# Minibinder design against a thiamine-binding protein domain

The target is a thiamine-binding protein domain-containing protein from Bacteroidota.

Target sequence: MSVLVNFAIFPTDKGTSISPYVARVERAIRALGFQSQLGPMSTVVETETMAEALRVLQASYDALAEDCTRVYCTATFDIKQSPMGRMQAKVQSVESKI

Starting binder sequence: SRAIRRLVQSLENQYLQRLRHARAELAAEPEDRRGMYNYLHDKAENAFDYLMELAEGLPPELGEEARIEAPGLFARLMARLNDFADEFGVEPS

This is the structural model for those sequences.
Amino acid sequence: MSVLVNFAIFPTDKGTSISPYVARVERAIRALGFQSQLGPMSTVVETETMAEALRVLQASYDALAEDCTRVYCTATFDIKQSPMGRMQAKVQSVESKI
Amino acid sequence: SRAIRRLVQSLENQYLQRLRHARAELAAEPEDRRGMYNYLHDKAENAFDYLMELAEGLPPELGEEARIEAPGLFARLMARLNDFADEFGVEPS
């Protein structure tokens, strides 16, 4: 199975910058051992199971929960009964056009 | 170049999609307007930074094109964000 989760998660109770919180979330994902593509608009993670994709989202919220009282999250899932490797294929497509 | 133009178009399209989603969310939760503005401002800055960082790893001609396009993209995204701010009564910061 291949699950692509494309998500953004950030606090809505802060004054101006969300960048430190986005960085905190990225560190939490990497600490779990998942590979992520931190894009300019969102983060993409590929997992073998839906349970792992949900764990990525839970860890992302947990990174914010201590000091963020309101959190907005959007997530989309592309779930396919196929081998892993779809995330790498998209990166190679961009490189081949250079 | 064609590659840089396609990338700039892709970043702009992705930003506009987020803008549309934020508008839809604020119809239900208008008190989130400051947070949505801050989010969209961060994404406009990320688009600029992404092109500038990408330019460092490209062949010189393509890198220079990316550096030229980044301020123009940022200006267009910020113009859309300013329209959003006016629409929802959010003071830009």
């Amino acid at each position: 199975m291949s699950v692509l989760v494309n998500f953004a998660i950030f606090p809505t109770d802060k004054g101006t910058s969300i960048s430190p919180y986005v960085a905190r979330v990225e560190r939490a994902i990497r600490a779990l051992g998942f590979q992520s593509q931190l894009g300019p608009m969102s983060t993409v993670v590929e997992t073998e199971t839906m349970a792992e994709a949900l764990r990525v989202l839970q860890a992302s919220y947990d990174a914010l929960a201590e000091d963020c009282t309101r959190v907005y999250c959007t997530a989309t899932f592309d779930i396919k009964q196929s081998p892993m490797g779809r995330m790498q294929a998209k990166v190679q497509s961009v490189e081949s056009k250079i | 170049s064609r590659a840089i133009r396609r990338l700039v178009q892709s970043l702009e399209n992705q930003y506009l999609q987020r803008l549309r989603h934020a508008r839809a969310e604020l119809a239900a939760e208008p008190e989130d307007r400051r947070g949505m503005y801050n989010y969209l401002h961060d994404k406009a800055e990320n688009a600029f930074d992404y092109l500038m960082e990408l330019a460092e790893g490209l062949p010189p001609e393509l890198g220079e094109e990316a550096r030229i396009e980044a301020p123009g993209l940022f200006a267009r995204l910020m113009a859309r964000l300013n329209d959003f701010a006016d629409e929802f009564g959010v003071e830009p910061s």

All structures and binding outcomes here are computed predictions, not measurements.

## The target's strands and the Arg70 loop

The first candidate changes the starting binder with Tyr15Arg and Met36Leu, and is predicted to destabilize the complex severely. Originally, Tyr15 in binder helix 1 lies against target Met41, and Met36 in helix 2 covers target Phe10 and Tyr72. The candidate cannot be placed reliably on the target, so poorer hydrophobic packing is only a possible cause. The starting design remains the current lead.

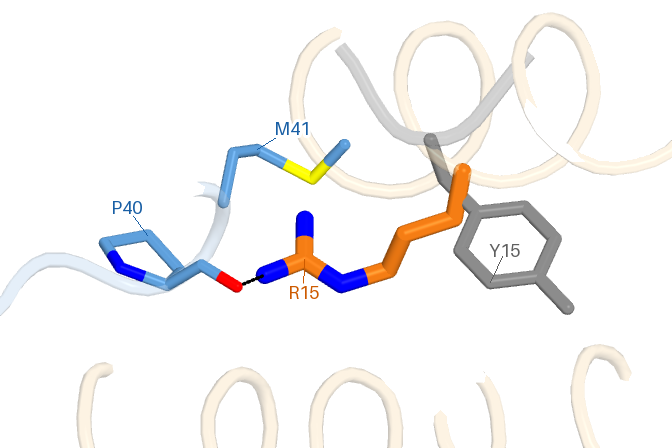
Tyr15Arg near target Pro40 and Met41, with the old side chain gray, the new one orange and target residues blue. Throughout, dashed lines are the polar contacts of just the one model drawn; the text counts only contacts that most of the models share.

Arg34Lys with Met36Phe is expected to help greatly, and this candidate becomes the current lead. Phe36 keeps the contacts with target Phe10 and Tyr72 and adds Thr12, while the backbone of binder Glu31 gains a hydrogen bond to target Arg70. Lys34, like the arginine before it, only grazes the target. A ring settling against two aromatic residues is the likelier benefit, though the changes are not tested separately.

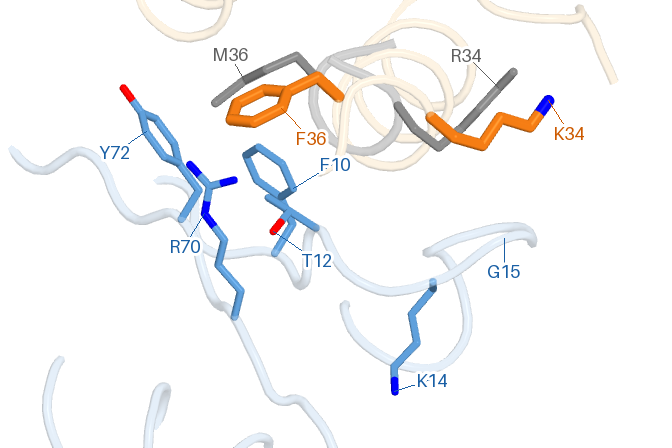
Met36Phe and Arg34Lys with target Phe10, Thr12, Lys14, Gly15 and Tyr72.

Glu25Ile and Glu29Lys together are predicted to be harmful and are not kept. In the current lead, both glutamates form salt bridges with target Arg70. Ile25 retains only the packing against target Tyr72, and Lys29, in the loop between the binder's helices, puts a positive charge beside the arginine. Repulsion may unsettle that loop, since binder Glu31 and Asp32 also lose hydrogen bonds.

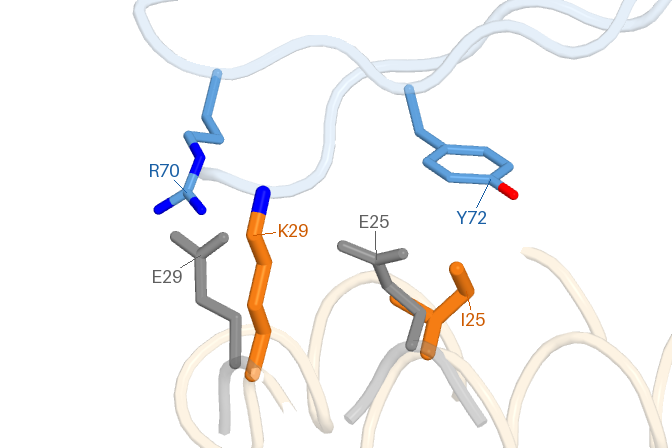
Glu25Ile and Glu29Lys beside target Arg70 and Tyr72.

Arg18His plus Glu25Ala is predicted to be tolerated, with no clear gain, so the current lead stands. His18 reproduces the arginine's packing against target Met41 and its hydrogen bond to that residue's backbone. Ala25 still touches target Tyr72, but binder positions 25 and 29 lose their salt bridges to target Arg70. The histidine, or new contacts from binder His21 to target Tyr72 and Thr74, may offset the loss.

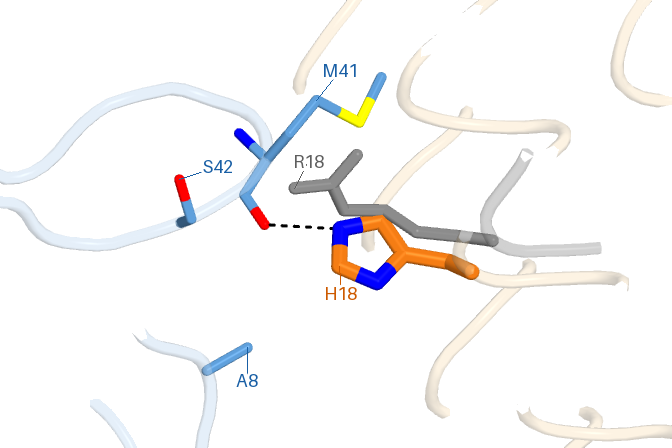
Arg18His near target Ala8, Met41 and Ser42.

Combining Lys34Ser with Tyr39Ile is expected to hurt, and neither is retained. Ser34 gives up a marginal contact. Ile39, in helix 2, still meets target Phe10 and Ile18, but binder Arg18 loses its packing against target Met41, and binder Asn38 its hydrogen bond to target Thr16. A short, branched side chain may fill the space at position 39 less well than a flat ring.

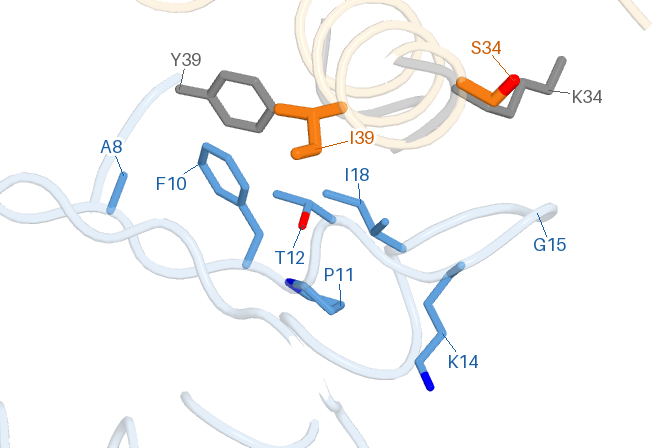
Tyr39Ile and Lys34Ser with target Phe10, Lys14, Gly15 and Ile18.

The candidate carrying Glu31Arg and Lys43Arg is predicted to destabilize the complex and is set aside. Arg43 stays against target Met41 and adds a hydrogen bond to the backbone of target Pro40. Arg31, however, loses the backbone hydrogen bond to target Arg70 and brings a like charge close to it, while binder Glu29 loses its salt bridge. Positive charge in the binder's loop again seems the probable cost.

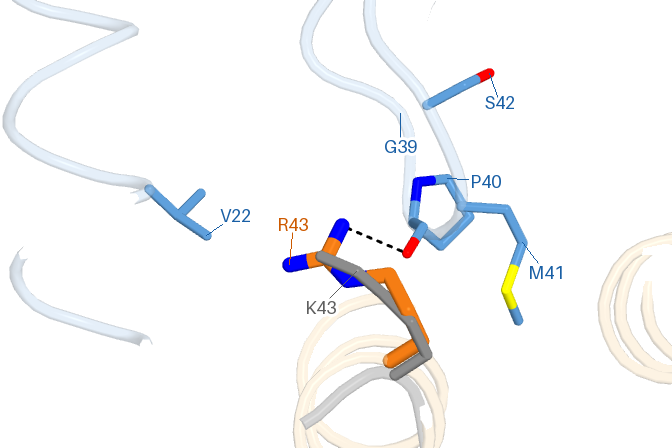
Lys43Arg beside target Pro40, Met41 and Ser42.

Glu25Asp with Lys34Met is predicted to be damaging, leaving the current lead in place. Asp25 keeps the negative charge and both touches and hydrogen-bonds to target Tyr72, but it appears too short to bridge to target Arg70. Met34 brushes target Lys14 and Gly15 as the lysine does. The visible difference is at position 25, although either change could contribute.

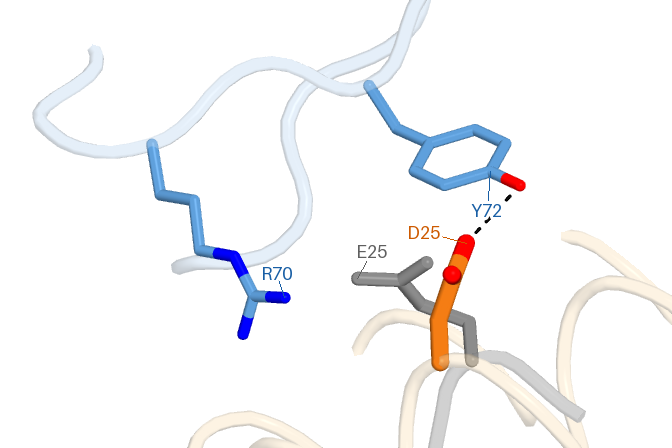
Glu25Asp next to target Arg70 and Tyr72.

## Around target Phe10 and the Gly15 loop

Gly35Thr and Phe36Trp are expected to hurt badly and are dropped. In the current lead, Gly35 skims target Phe10, Thr12 and Lys14, while Phe36 sits among target Phe10, Thr12 and Tyr72. Both changes add bulk where helix 2 runs close to the target. Crowding is plausible, but there is no dependable model of the bound candidate to confirm it.

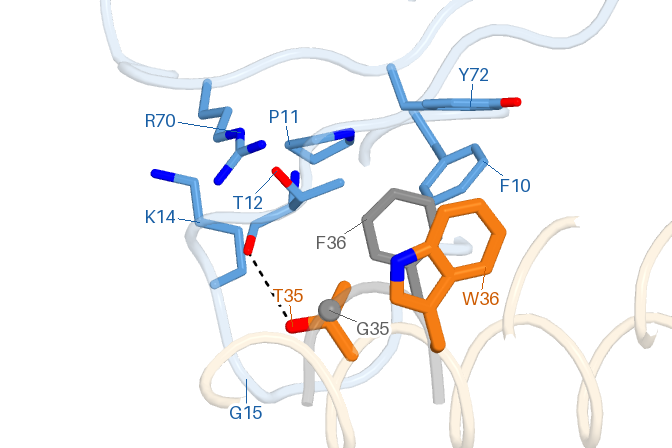
Phe36Trp and Gly35Thr with target Phe10, Thr12, Lys14 and Tyr72.

Pairing Phe36Ile with Asn38His is predicted to be harmful, so the current lead is unchanged. Ile36 makes no lasting contact with the target, giving up the ring's packing. His38 rests against target Gly15 and Thr16 and bonds to the Gly15 backbone, replacing the asparagine's bonds to the Lys14 and Thr16 backbones. Other contacts rearrange too, but the result fits a need for aromatic reach at position 36.

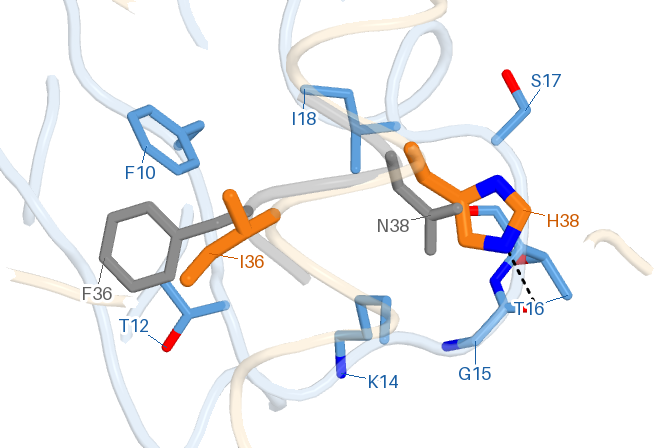
Asn38His and Phe36Ile near target Phe10, Thr12, Gly15 and Thr16.

Arg18Glu and Tyr39Trp are predicted to destabilize the complex and are not carried forward. Glu18 no longer engages the target, losing both the hydrogen bond and the packing at target Met41. Trp39 keeps target Phe10 and Ile18 and also reaches Ala8. The loss at position 18 may outweigh that extra contact, or tryptophan may itself be too large.

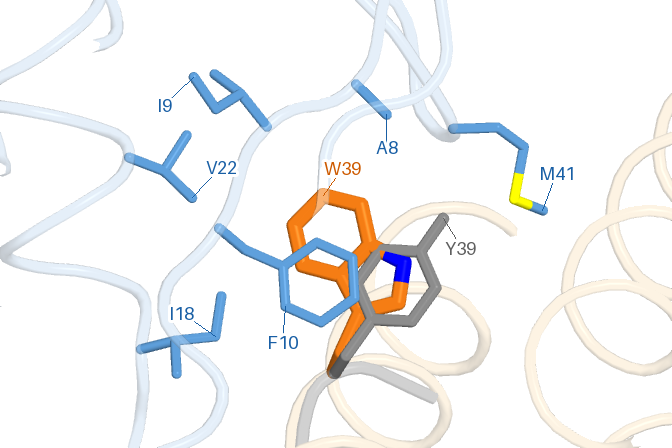
Tyr39Trp among target Ala8, Phe10, Ile18 and Met41.

## The Pro40–Met41 loop and neighboring surfaces

Leu11Val with Tyr15Phe is predicted to be harmless, but no better than the current lead, which stays. On helix 1, Val11 still contacts target Pro40 and Phe15 still contacts target Met41. These positions appear to supply mainly hydrophobic surface, with little need for the leucine's extra length or the tyrosine's hydroxyl.

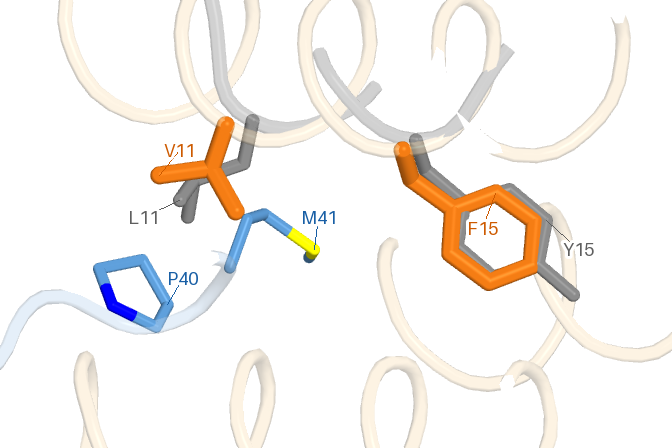
Leu11Val and Tyr15Phe against target Pro40 and Met41.

Asn38Leu and Asn46Tyr are predicted to be highly damaging, and both asparagines stay. In the current lead, Asn38 hydrogen-bonds to the backbone of target Lys14 and Thr16, and Asn46 to that of target Pro40. The replacements touch the same loops without making these bonds. Covering polar backbone groups while removing their partners is a likely penalty, even though binder Lys43 picks up a bond to target Pro40.

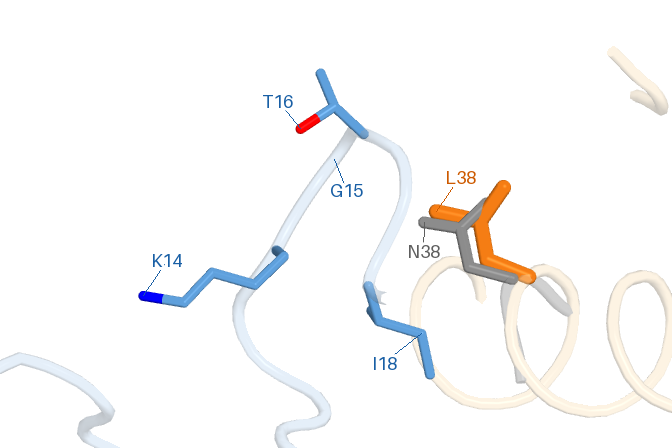
Asn38Leu beside target Lys14, Gly15, Thr16 and Ile18.

The combination of His21Pro and Tyr39Phe is expected to hurt severely and is not adopted. Position 21 only grazes target Tyr72 with either residue, and Phe39 keeps target Phe10 and Ile18 while adding Ala8. Binder Arg18, however, leaves target Met41 for Thr74. Proline lacks the backbone NH that a helix relies on, so distortion of helix 1 is a reasonable inference.

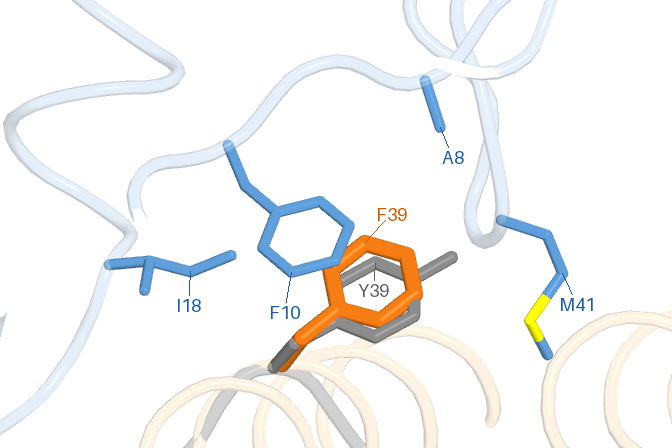
Tyr39Phe with target Ala8, Phe10, Ile18 and Met41.

Gln14Arg plus Glu25Gln is predicted to be harmful, and the current lead holds. Arg14 lies against target Met41 as the glutamine does. Gln25 keeps its contact with target Tyr72 but, being neutral, cannot form the salt bridge to target Arg70, which also loses its bond to binder Glu31. Poorer pairing with that arginine could explain the result, though a cost from Arg14 cannot be excluded.

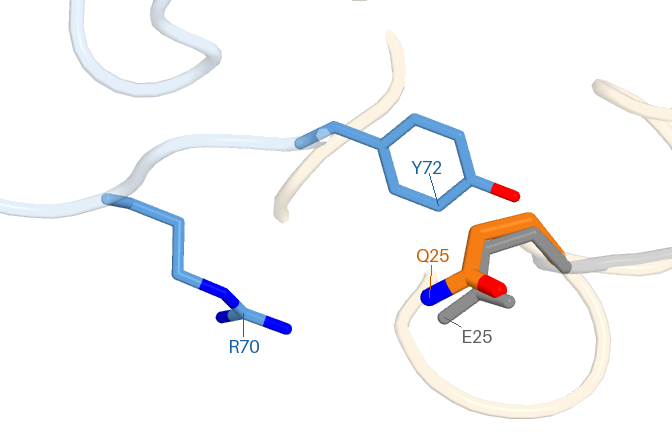
Glu25Gln near target Arg70 and Tyr72.

## The binder's connecting loop and helix faces

Asp32Tyr with Tyr50Lys is predicted to destabilize the complex greatly and is discarded. Asp32, in the binder's loop, touches and hydrogen-bonds to target Thr12 and forms a salt bridge with target Arg70. Tyr50, in helix 2, covers target Pro40. The candidate's placement is uncertain, but removing a charged link and an aromatic contact at once plausibly weakens two parts of the modelled interface.

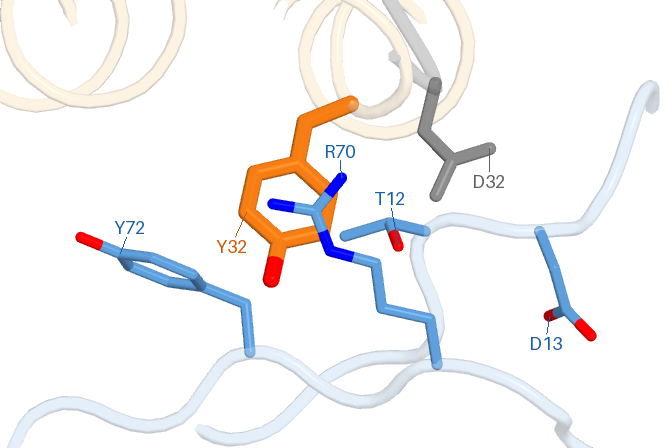
Asp32Tyr laid onto the earlier design's pose, with target Thr12, Asp13, Arg70 and Tyr72.

Together, Tyr15Leu and Gly35Glu are predicted to be very harmful, and neither is kept. Leu15 removes the ring that rests on target Met41, and Glu35 adds a charged side chain where glycine passes close to target Phe10, Thr12 and Lys14. No trustworthy bound structure emerges. As with Gly35Thr, lack of room is a possible cause, but both glycine replacements come with a second change.

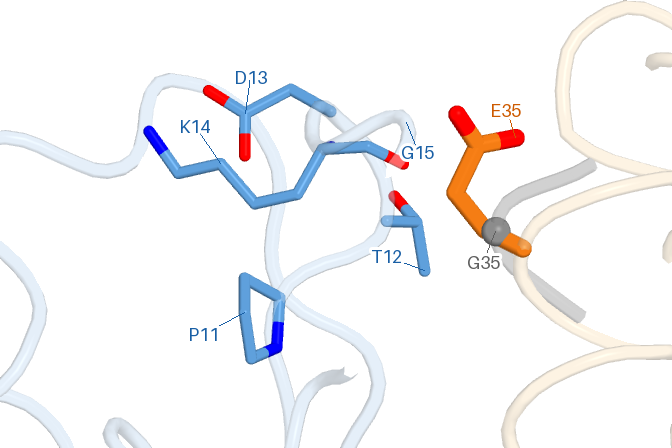
Gly35Glu along the target stretch from Pro11 to Gly15.

Glu31Tyr and Tyr39Ile are expected to hurt a great deal, so the current lead remains. They replace the loop residue whose backbone bonds to target Arg70 and the ring that meets target Phe10 and Ile18. The modelled arrangement is too uncertain for new contacts to explain the outcome, though both candidates containing Ile39 fare poorly.

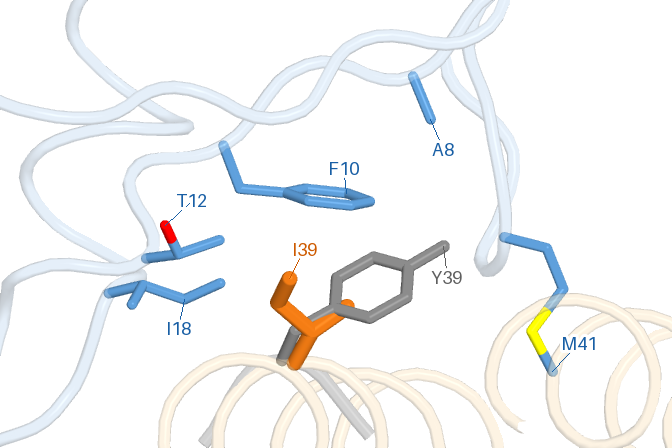
Tyr39Ile near target Ala8, Phe10, Thr12 and Ile18.

A candidate with Glu25Met and Asn46Phe is predicted to be severely damaging and goes no further. Met25 touches target Tyr72 without the salt bridge to Arg70, and Phe46 touches target Pro40 without the backbone hydrogen bond. Binder Asp42 also shifts its hydrogen bond from target Ser19 to Ser17. Taken with Asn46Tyr, this suggests that a bulky ring is a poor substitute for the small amide.

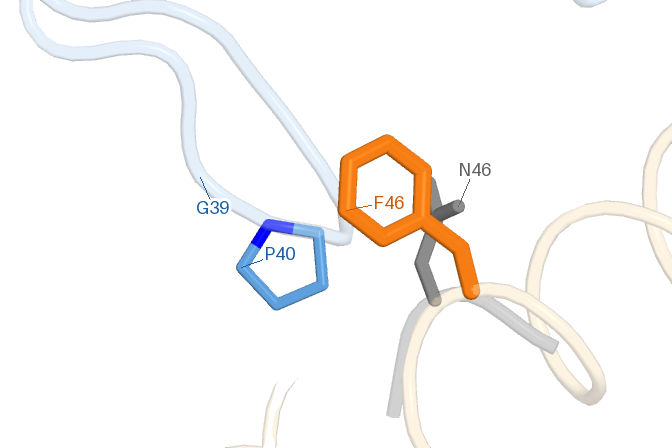
Asn46Phe beside target Gly39 and Pro40.

Arg18His with Tyr39Phe is predicted to be strongly advantageous, and both changes enter the current lead. His18 preserves the hydrogen bond and packing at target Met41, while Phe39 adds target Ala8 to Phe10 and Ile18. Binder His21 and Leu58 also gain contacts with target Thr74 and Ile98, respectively. Dropping the hydroxyl may let the ring sit better on this hydrophobic patch, although neither change is tested alone. The result also points to proline as the problem in the earlier Phe39 candidate.

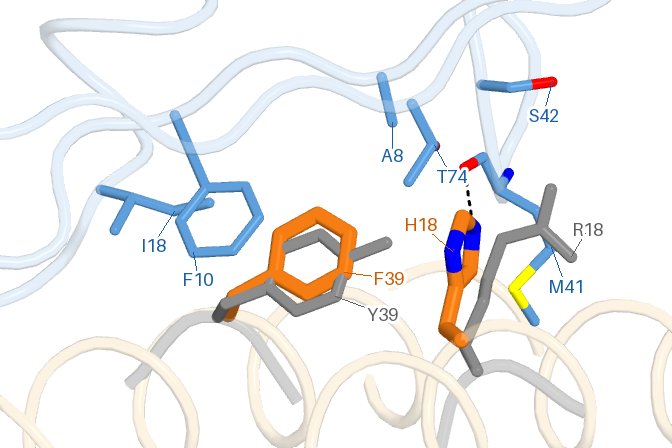
Tyr39Phe and Arg18His with target Ala8, Phe10, Ile18, Met41 and Thr74.

## The whole interface

The best design overall carries Arg18His, Arg34Lys, Met36Phe and Tyr39Phe. It is predicted to form a far more stable complex than the starting binder, and its interface is modelled with confidence.

Final binder sequence: SRAIRRLVQSLENQYLQHLRHARAELAAEPEDRKGFYNFLHDKAENAFDYLMELAEGLPPELGEEARIEAPGLFARLMARLNDFADEFGVEPS

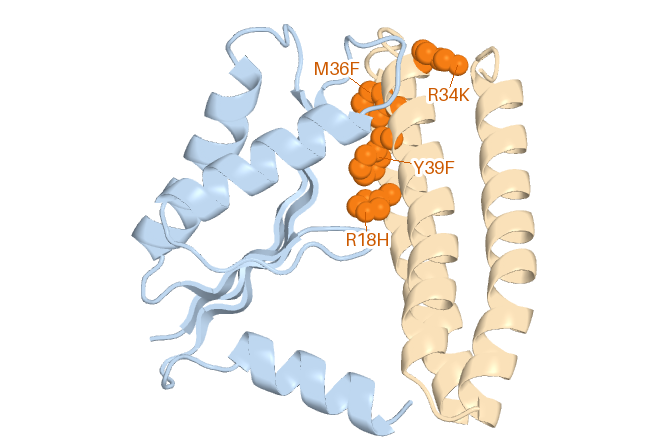
The final complex, with the target pale blue, the binder pale orange and side chains that differ from the start as orange spheres.

The predictions favor phenylalanine at binder positions 36 and 39, covering target Ala8, Phe10, Thr12, Ile18 and Tyr72, with glycine alongside at position 35. Around this center, they favor side chains that hydrogen-bond to the backbone of the target's loops: binder Asn38 to target Thr16, Asn46 to Pro40, and His18 to Met41. Binder positions 11, 15 and 50 add hydrophobic cover for target Pro40 and Met41, with conservative changes tolerated at 11 and 15.

Target Arg70 is best matched by an acidic cluster of binder Glu25, Glu29, Glu31 and Asp32, although alanine at 25 is tolerated alongside His18.

The changes to avoid are inferred from pairs: positive charge near target Arg70, proline within helix 1, added bulk at binder position 35, branched aliphatic residues or tryptophan in place of the central rings, an acid at 18, and hydrophobic or aromatic replacements for the asparagines at 38 and 46.